# Refining an antibody Fv against a Microcoleus DUF6876 protein

The starting design is an antibody Fv that sits across a helical face of a DUF6876 domain-containing protein from unclassified Microcoleus, reaching the neighbouring strands and loops.

Target: MKTKEELLELLPGFGGSETLYTHRLIQTTLELTEGVMFLVREAECTWLIDAIASYQPDIKKSGNEMLKGFQIWELTRQQECEFLLICKEDSETPPAYSQEIEFSDFPLDEIKLWLCNTTLLLPSEY

Starting design: VH: QVQLQESGPGLVKPSQTLSLTCSFSGFSLSIDGLIVGWIRQPSGKGLEWLAHILTPYIRNYNPSLKSRLTISKDTSKNQVSLKITSVTAADTAVYFCAHLLISEEEEEYWGQGTLVTVSS VL: DIQMTQSTSSLSASVGDRVTITCRASQSIPLLLNWYQQKPGKAVKLLIYYADDLQSGVPSRFSGSGSGTDYTLTISSLQQEDFATYFCQQHTPSHYTFGQGTKLEIK

Modelled complex:
Amino acid sequence: MKTKEELLELLPGFGGSETLYTHRLIQTTLELTEGVMFLVREAECTWLIDAIASYQPDIKKSGNEMLKGFQIWELTRQQECEFLLICKEDSETPPAYSQEIEFSDFPLDEIKLWLCNTTLLLPSEY
Amino acid sequence: QVQLQESGPGLVKPSQTLSLTCSFSGFSLSIDGLIVGWIRQPSGKGLEWLAHILTPYIRNYNPSLKSRLTISKDTSKNQVSLKITSVTAADTAVYFCAHLLISEEEEEYWGQGTLVTVSS
Amino acid sequence: DIQMTQSTSSLSASVGDRVTITCRASQSIPLLLNWYQQKPGKAVKLLIYYADDLQSGVPSRFSGSGSGTDYTLTISSLQQEDFATYFCQQHTPSHYTFGQGTKLEIK
Repeated sequence: MKTKEELLELLPGFGGSETLYTHRLIQTTLELTEGVMFLVREAECTWLIDAIASYQPDIKKSGNEMLKGFQIWELTRQQECEFLLICKEDSETPPAYSQEIEFSDFPLDEIKLWLCNTTLLLPSEY
Repeated sequence: QVQLQESGPGLVKPSQTLSLTCSFSGFSLSIDGLIVGWIRQPSGKGLEWLAHILTPYIRNYNPSLKSRLTISKDTSKNQVSLKITSVTAADTAVYFCAHLLISEEEEEYWGQGTLVTVSS
Repeated sequence: DIQMTQSTSSLSASVGDRVTITCRASQSIPLLLNWYQQKPGKAVKLLIYYADDLQSGVPSRFSGSGSGTDYTLTISSLQQEDFATYFCQQHTPSHYTFGQGTKLEIK
């Protein structure tokens, strides 16, 4: 697993993606960019992708047309190993969904991911 | 065919820890995306959701009971467990485990339930 | 937390009647509502998910409707086997809340 410092150094280098990687959780399929795939491998955080994927059936059924097309997912450390994952329509709105993560050794204090339709990307890759 | 079976102690003394196990057949808990939950029903009363688990990282608890609950998954035994600490008579109920629906095209399966009585 | 209220705890009807069971959420919910049937000595059974989608194997006399805070389960022509307790349930992937239940007694 890469350290916080190594990840902060390397993640900004992902400015776009030529390859998409398929991630499947039952009937939900997400496509991951090179930057997201790097994050998953180097921070060992497949569980983060699974959490995001687990909300997609309910979001699809909710009638929230904004969230169906674009979602902001933010993971933030609350305590040493405790995190909060939230989903927002934009940076100014209250969270639409939240998921407590009781324990993770995730190295960063925060990470933001965007889901554009079915493609999960770092904001720097947009 | 998916089947769930609860296993529990039947009788527990007040202040002790209640331990419950849900055993699964017809699918593997190592497949990500399967939500397993625990629901209880006191005699003559309604259903109360206690907790559910998707992965070891993604566990959710009823806020009113969270400090007393621990849910865990053992994929090697194909089992999900629930512990409730510091039990009282109010914890006397039938305890159900369920494979909870995550998407519209799945079927939801419940166990038959196991009665737990908290009594001196 | 969102609370689910079934104001009618018990209701009696005859075979062939149209029966409506109601459920109210403490705030507007986005159709993330299920209906369950419980018969004595049997496993709890999902009938309706996402407010109006009928689960496979459930008879077509069952239907769900509603939006916002008010949701209903309808049995269009009551059958003898429909004697049971019915629960509504609101959910998100992170939280589940059941109504208190409505016991349907057949005259």

All structures and binding effects here are computed predictions, and experiments might show otherwise. Heavy- and light-chain residues carry the prefixes H: and L:, target residues carry none, and numbering is sequential along each chain.

CDR-H2 rests H:Y57 against W47 and S104, and H:I58 against D50 and A51. H:N60 hydrogen-bonds to Q99, while H:R59 and H:K66 form salt bridges with E102 and E100. CDR-H3 covers I26 and Q27. In the light chain, L:P93 lies against Y55 and D58, L:Y50 hydrogen-bonds to D58, and L:D53 pairs with K61.

## Step 1

H:G33S + H:L54V + H:T55D is predicted to bind much more weakly and is discarded. Originally H:G33 grazes L25 and I26, H:L54 grazes D50 and S54, and H:T55 grazes W47 and D50. The variant cannot be placed reliably, so repulsion between the new aspartate and D50 is only a possibility.

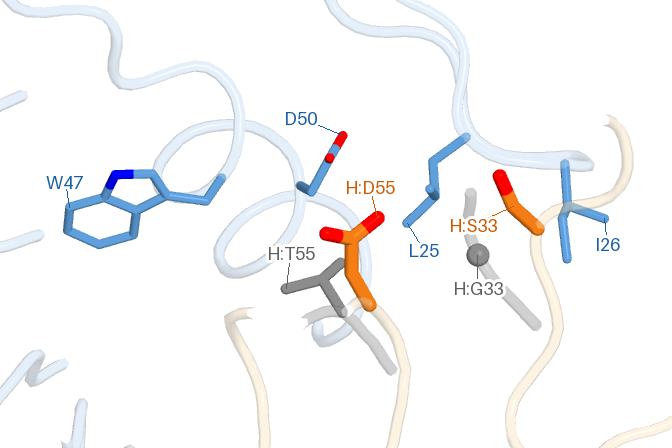
H:G33S + H:T55D overlaid on the earlier pose near L25, I26, W47 and D50, with old side chains gray, new ones orange and target residues blue. The close-ups each come from a single predicted structure, whose polar contacts are dashed; some don't hold up in repeat predictions, and the text doesn't count them.

## Step 2

H:I102V + L:Y50S + L:S94H is predicted to bind worse, so the parent sequence stays. The histidine trades a hydrogen bond to the S98 backbone for one to S54 and meets Y55, while the valine makes no lasting contact. Serine loses the tyrosine's hydrogen bond to D58 and its packing against D58 and K61, which may outweigh those gains.

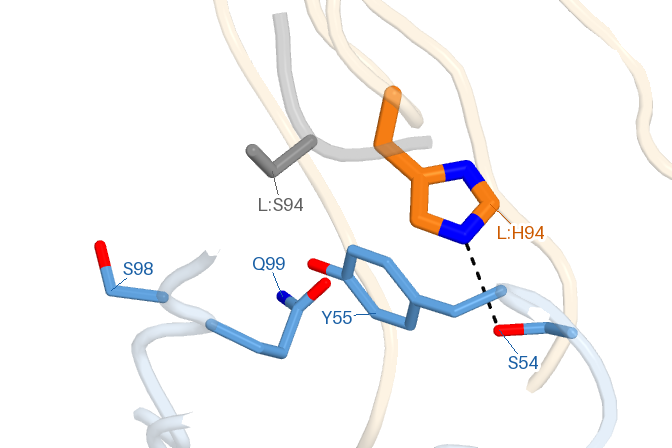
L:S94H beside S54, Y55, S98 and Q99.

## Step 3

H:Y57F + H:R59D + L:L32N is predicted to be strongly deleterious and is dropped. No dependable pose emerges. The changes affect contacts with W47, S104 and D58, and put an acid where arginine paired with E102. That charge reversal is a plausible cause, though it is not tested alone.

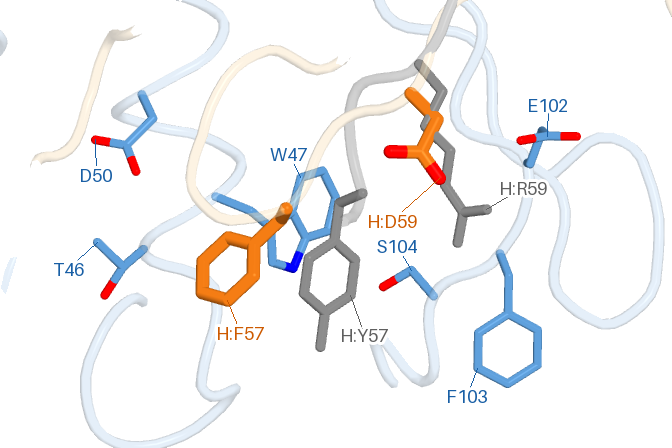
H:Y57F + H:R59D overlaid on the earlier pose near W47, E102 and S104.

## Step 4

The single change H:Y57Q is predicted to bind more tightly and enters the parent sequence. Glutamine keeps the W47 contact but, in this model, not the one with S104. H:L54 settles against D50, and L:S94 loses its hydrogen bond to S98. A flexible polar side chain may fit beside W47 more easily than an aromatic ring.

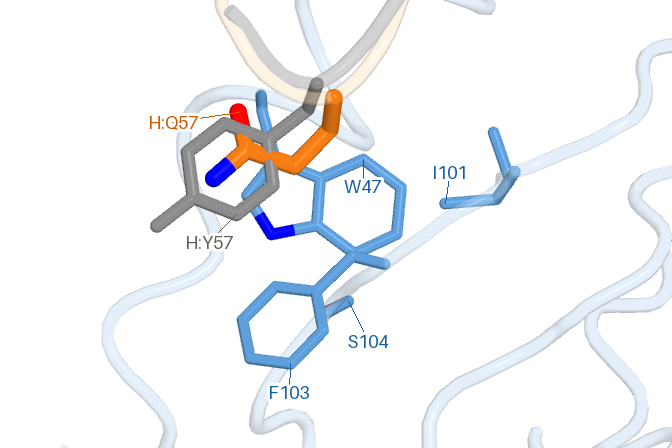
H:Y57Q beside W47, I101, F103 and S104.

## Step 5

H:L34I + L:P30L + L:D53E is predicted to be neutral and is not kept. Each replacement does its predecessor's job: H:I34 brushes I26, L:L30 lies against S62, and L:E53 preserves the salt bridge with K61.

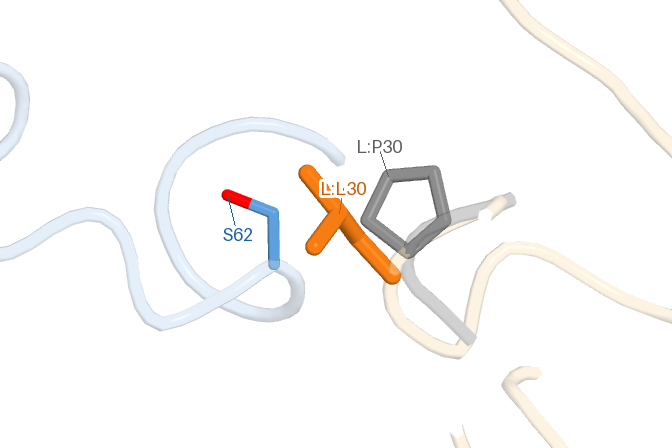
L:P30L beside S62.

## Step 6

With H:L29Y + H:R59K + H:S103D, the design is predicted to bind better, and all three changes are carried forward. Tyrosine reaches I26, where leucine had no stable contact. Lysine only skirts Q99 to E102, much as arginine does in this parent, and aspartate keeps serine's contact with Q27.

Elsewhere, H:I58 gains I101, L:P93 exchanges D58 for Y97, and H:E104 loses its salt bridge with K61. Covering hydrophobic I26 with a ring probably helps, although this step cannot apportion the credit.

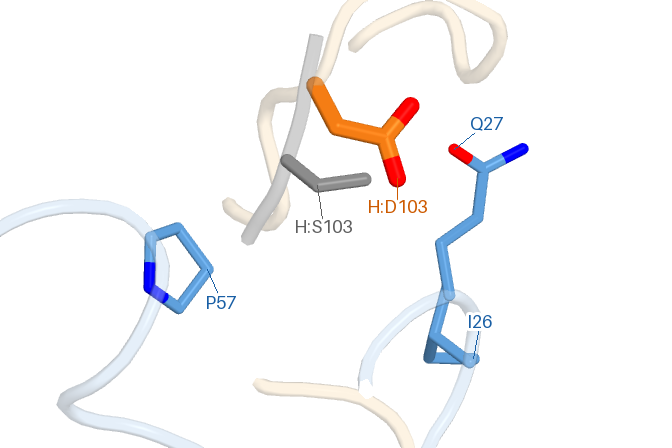
H:S103D beside I26, Q27 and P57.

## Step 7

H:G33Y + H:I58L + H:I102L is predicted to bind more weakly and is set aside. H:L102 gains contacts with L25, I26 and S54, while H:Y33 still only grazes the target. H:L58 keeps A51 and Q99 but loses W47 and I101, suggesting that isoleucine's branching suits this largely hydrophobic patch.

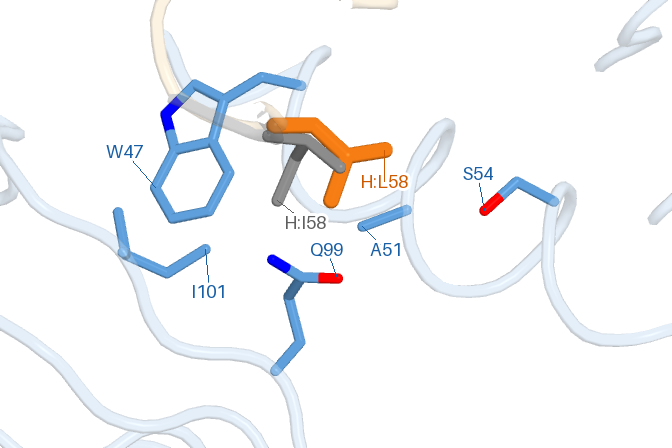
H:I58L among W47, A51, Q99 and I101.

## Step 8

For H:E105F + H:E106F + L:P93I, predicted binding is about the same, and the parent sequence stands. H:F105 loses Q27, H:F106 meets I26 as glutamate did, and L:I93 keeps Y55 but not Y97. The added hydrophobic side chains find no new partners.

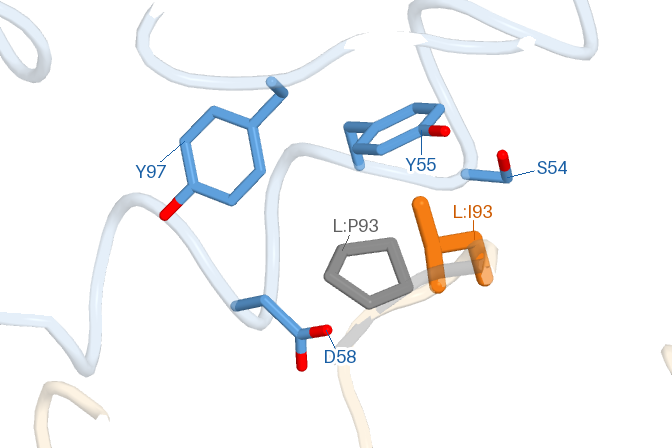
L:P93I beside Y55, D58 and Y97.

## Step 9

H:D103L + H:E106F + L:S94T is predicted to be beneficial and becomes the parent sequence. Leucine lies against both I26 and Q27, where aspartate met only Q27. H:F106 gives up the I26 contact, and L:T94 only skims Y55, S98 and Q99.

H:I102 gains a backbone hydrogen bond with Q27, and L:H91 takes over packing against D58 from L:Y50. A nonpolar side chain beside I26 is a reasonable explanation, but the other changes and these rearrangements may contribute.

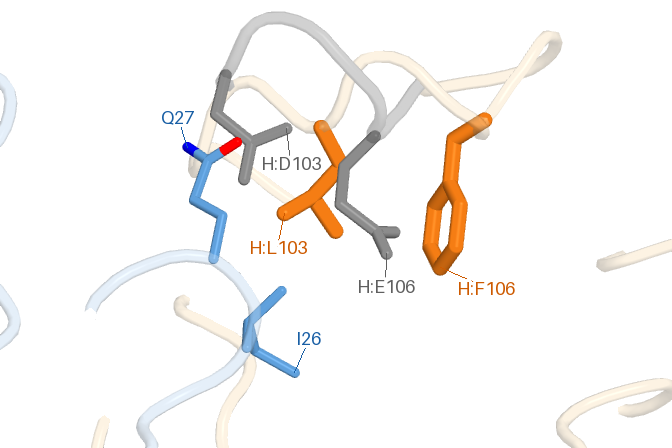
H:D103L + H:E106F near I26 and Q27, with the old binder overlaid on the new pose.

## Step 10

H:G33W + H:Q57L + H:Y61K is predicted to bind far worse and is rejected. Locally it looks attractive: tryptophan covers L25 and I26, lysine pairs with E102, and leucine keeps the W47 and S104 contacts that glutamine makes in this parent. However, H:Y29 loses I26, H:L54 loses D50 and H:T55 loses W47. Bulk in place of glycine may displace these neighbours.

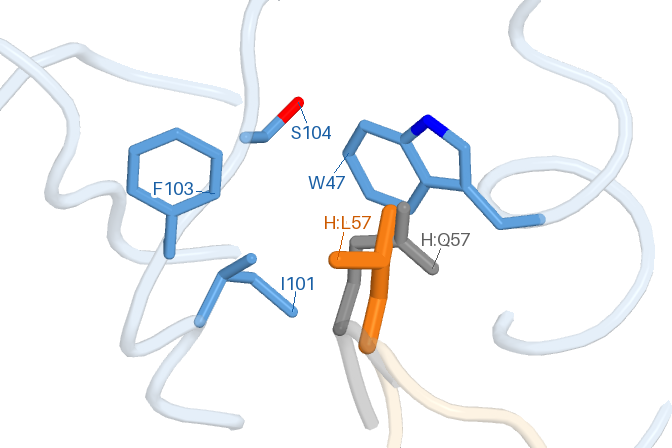
H:Q57L beside W47, I101, F103 and S104.

## Step 11

After H:Y29E + H:G33Y + H:Q57Y, the Fv is predicted to bind much more weakly, so none is retained. H:Y33 meets L25, H:Y57 adds F103, and H:K59 pairs with E102. Against that, glutamate abandons I26, and both H:T55 and H:I58 lose W47. The established hydrophobic contacts seem to matter more than the new ones.

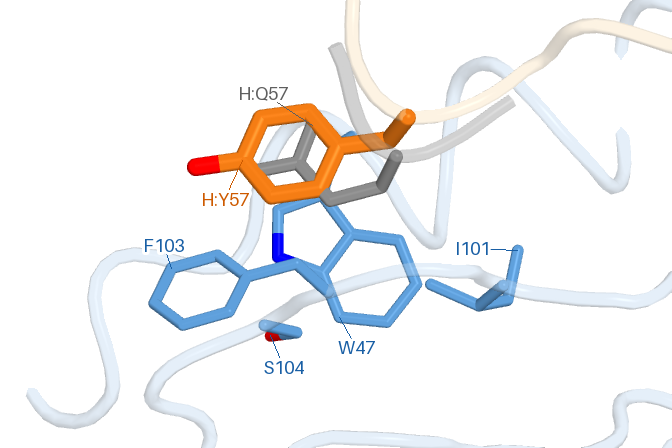
H:Q57Y beside W47, I101, F103 and S104.

## Step 12

H:Y29I alone is predicted to be deleterious, and tyrosine stays. Isoleucine fails to hold I26, H:D32 comes close to the like-charged D50, H:K66 loses its E102 salt bridge, and L:H91 no longer packs against D58. Since leucine and glutamate here also lack the I26 contact, the ring's reach is the likely advantage.

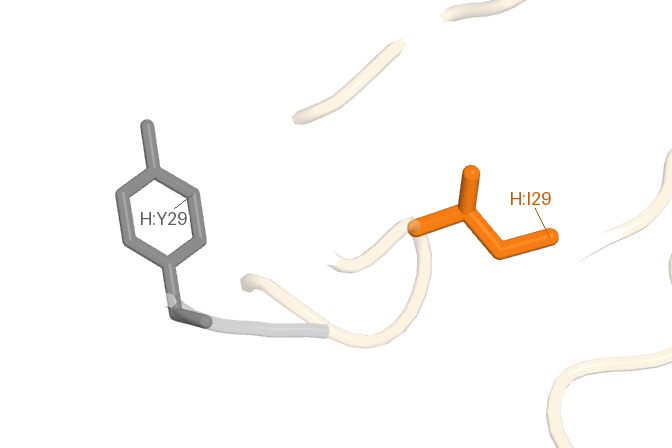
H:Y29I with the old binder overlaid on the new pose and no target residue near enough to draw.

## Step 13

H:G33W + H:I58Q + H:K59H is predicted to bind worse and is not adopted. Tryptophan again covers L25 and I26, histidine hydrogen-bonds to E102, and glutamine hydrogen-bonds to S54. Yet H:Q58 loses W47 and I101, and H:Q57 loses S104. The new polar bonds may not repay the lost hydrophobic packing.

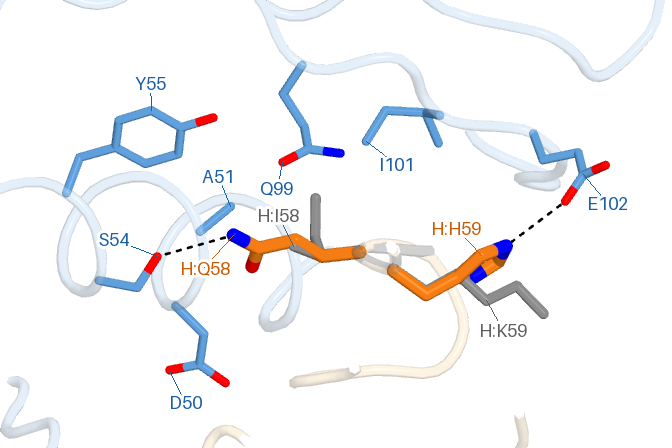
H:I58Q + H:K59H near A51, S54, Q99, I101 and E102.

## Step 14

H:Q57S + H:I58F + L:P93Y is predicted to be highly deleterious, leaving the parent sequence in place. The original heavy-chain pair covers the patch around W47, and the proline lies against Y55 and Y97. Larger rings may crowd these sites, but without a trustworthy pose the cause remains open.

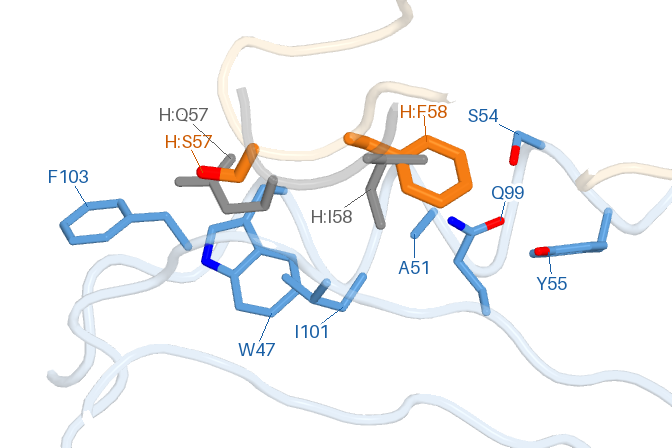
H:Q57S + H:I58F near W47, A51, Q99 and I101.

## Step 15

With H:Q57A + H:I58L + H:L103M, the design is predicted to bind far more weakly, and the changes are dropped. Methionine preserves the I26 and Q27 contacts. Alanine keeps W47 but loses S104, H:L58 again loses W47 and I101, and H:T55 leaves W47 too. The losses point to CDR-H2 as the probable source.

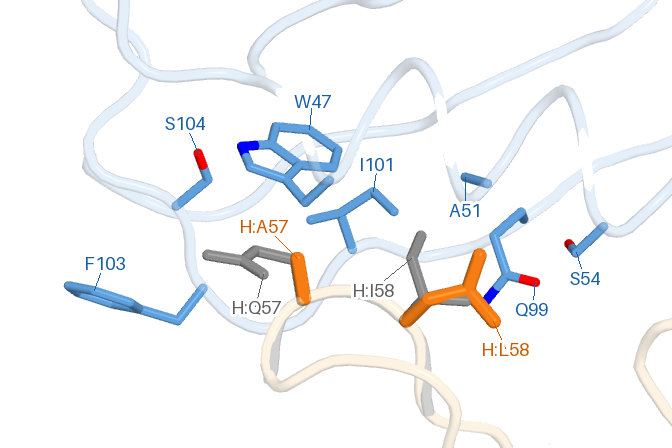
H:Q57A + H:I58L near W47, A51, Q99, I101 and S104.

## What the predictions favor

The best design comes from step 9 and is predicted to bind far more tightly than the start, with a confidently modelled interface. It carries H:L29Y + H:Y57Q + H:R59K + H:S103L + H:E106F + L:S94T.

Final design: VH: QVQLQESGPGLVKPSQTLSLTCSFSGFSYSIDGLIVGWIRQPSGKGLEWLAHILTPQIKNYNPSLKSRLTISKDTSKNQVSLKITSVTAADTAVYFCAHLLILEEFEEYWGQGTLVTVSS VL: DIQMTQSTSSLSASVGDRVTITCRASQSIPLLLNWYQQKPGKAVKLLIYYADDLQSGVPSRFSGSGSGTDYTLTISSLQQEDFATYFCQQHTPTHYTFGQGTKLEIK

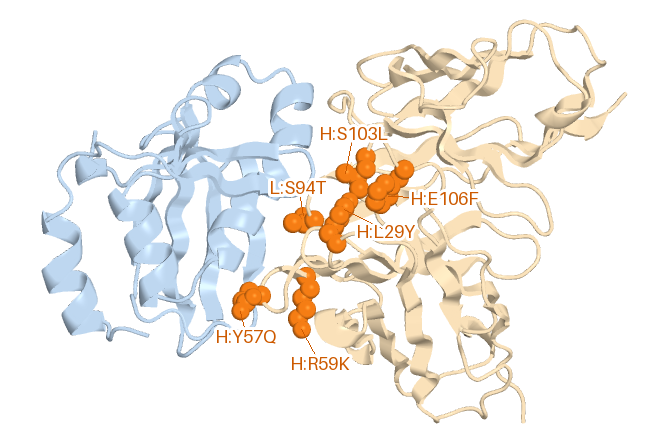
The final complex, with the target pale blue, the binder pale orange and side chains that differ from the start as orange spheres.

Around W47, the predictions favor glutamine at H:57 and isoleucine at H:58, which also reaches A51, Q99 and I101, supported by H:L54 and H:T55. Over I26 they favor tyrosine at H:29 and a nonpolar side chain such as leucine at H:103. Only the preferences at H:29 and H:57 rest on single changes.

Polar partners complete the modelled interface: H:N60 for Q99, basic H:K66 for E100 and E102, acidic L:D53 for K61, and the hydrogen-bonding rings of L:Y50 and L:H91 for D58. Compact L:P93 fits against Y55 and Y97.

The predictions argue against replacing H:G33 or H:I58, shrinking L:Y50, or placing acids near D50 and E102, although each is tested only in combination. Above all, they disfavor new contacts bought at the cost of the existing fit around W47 and I26.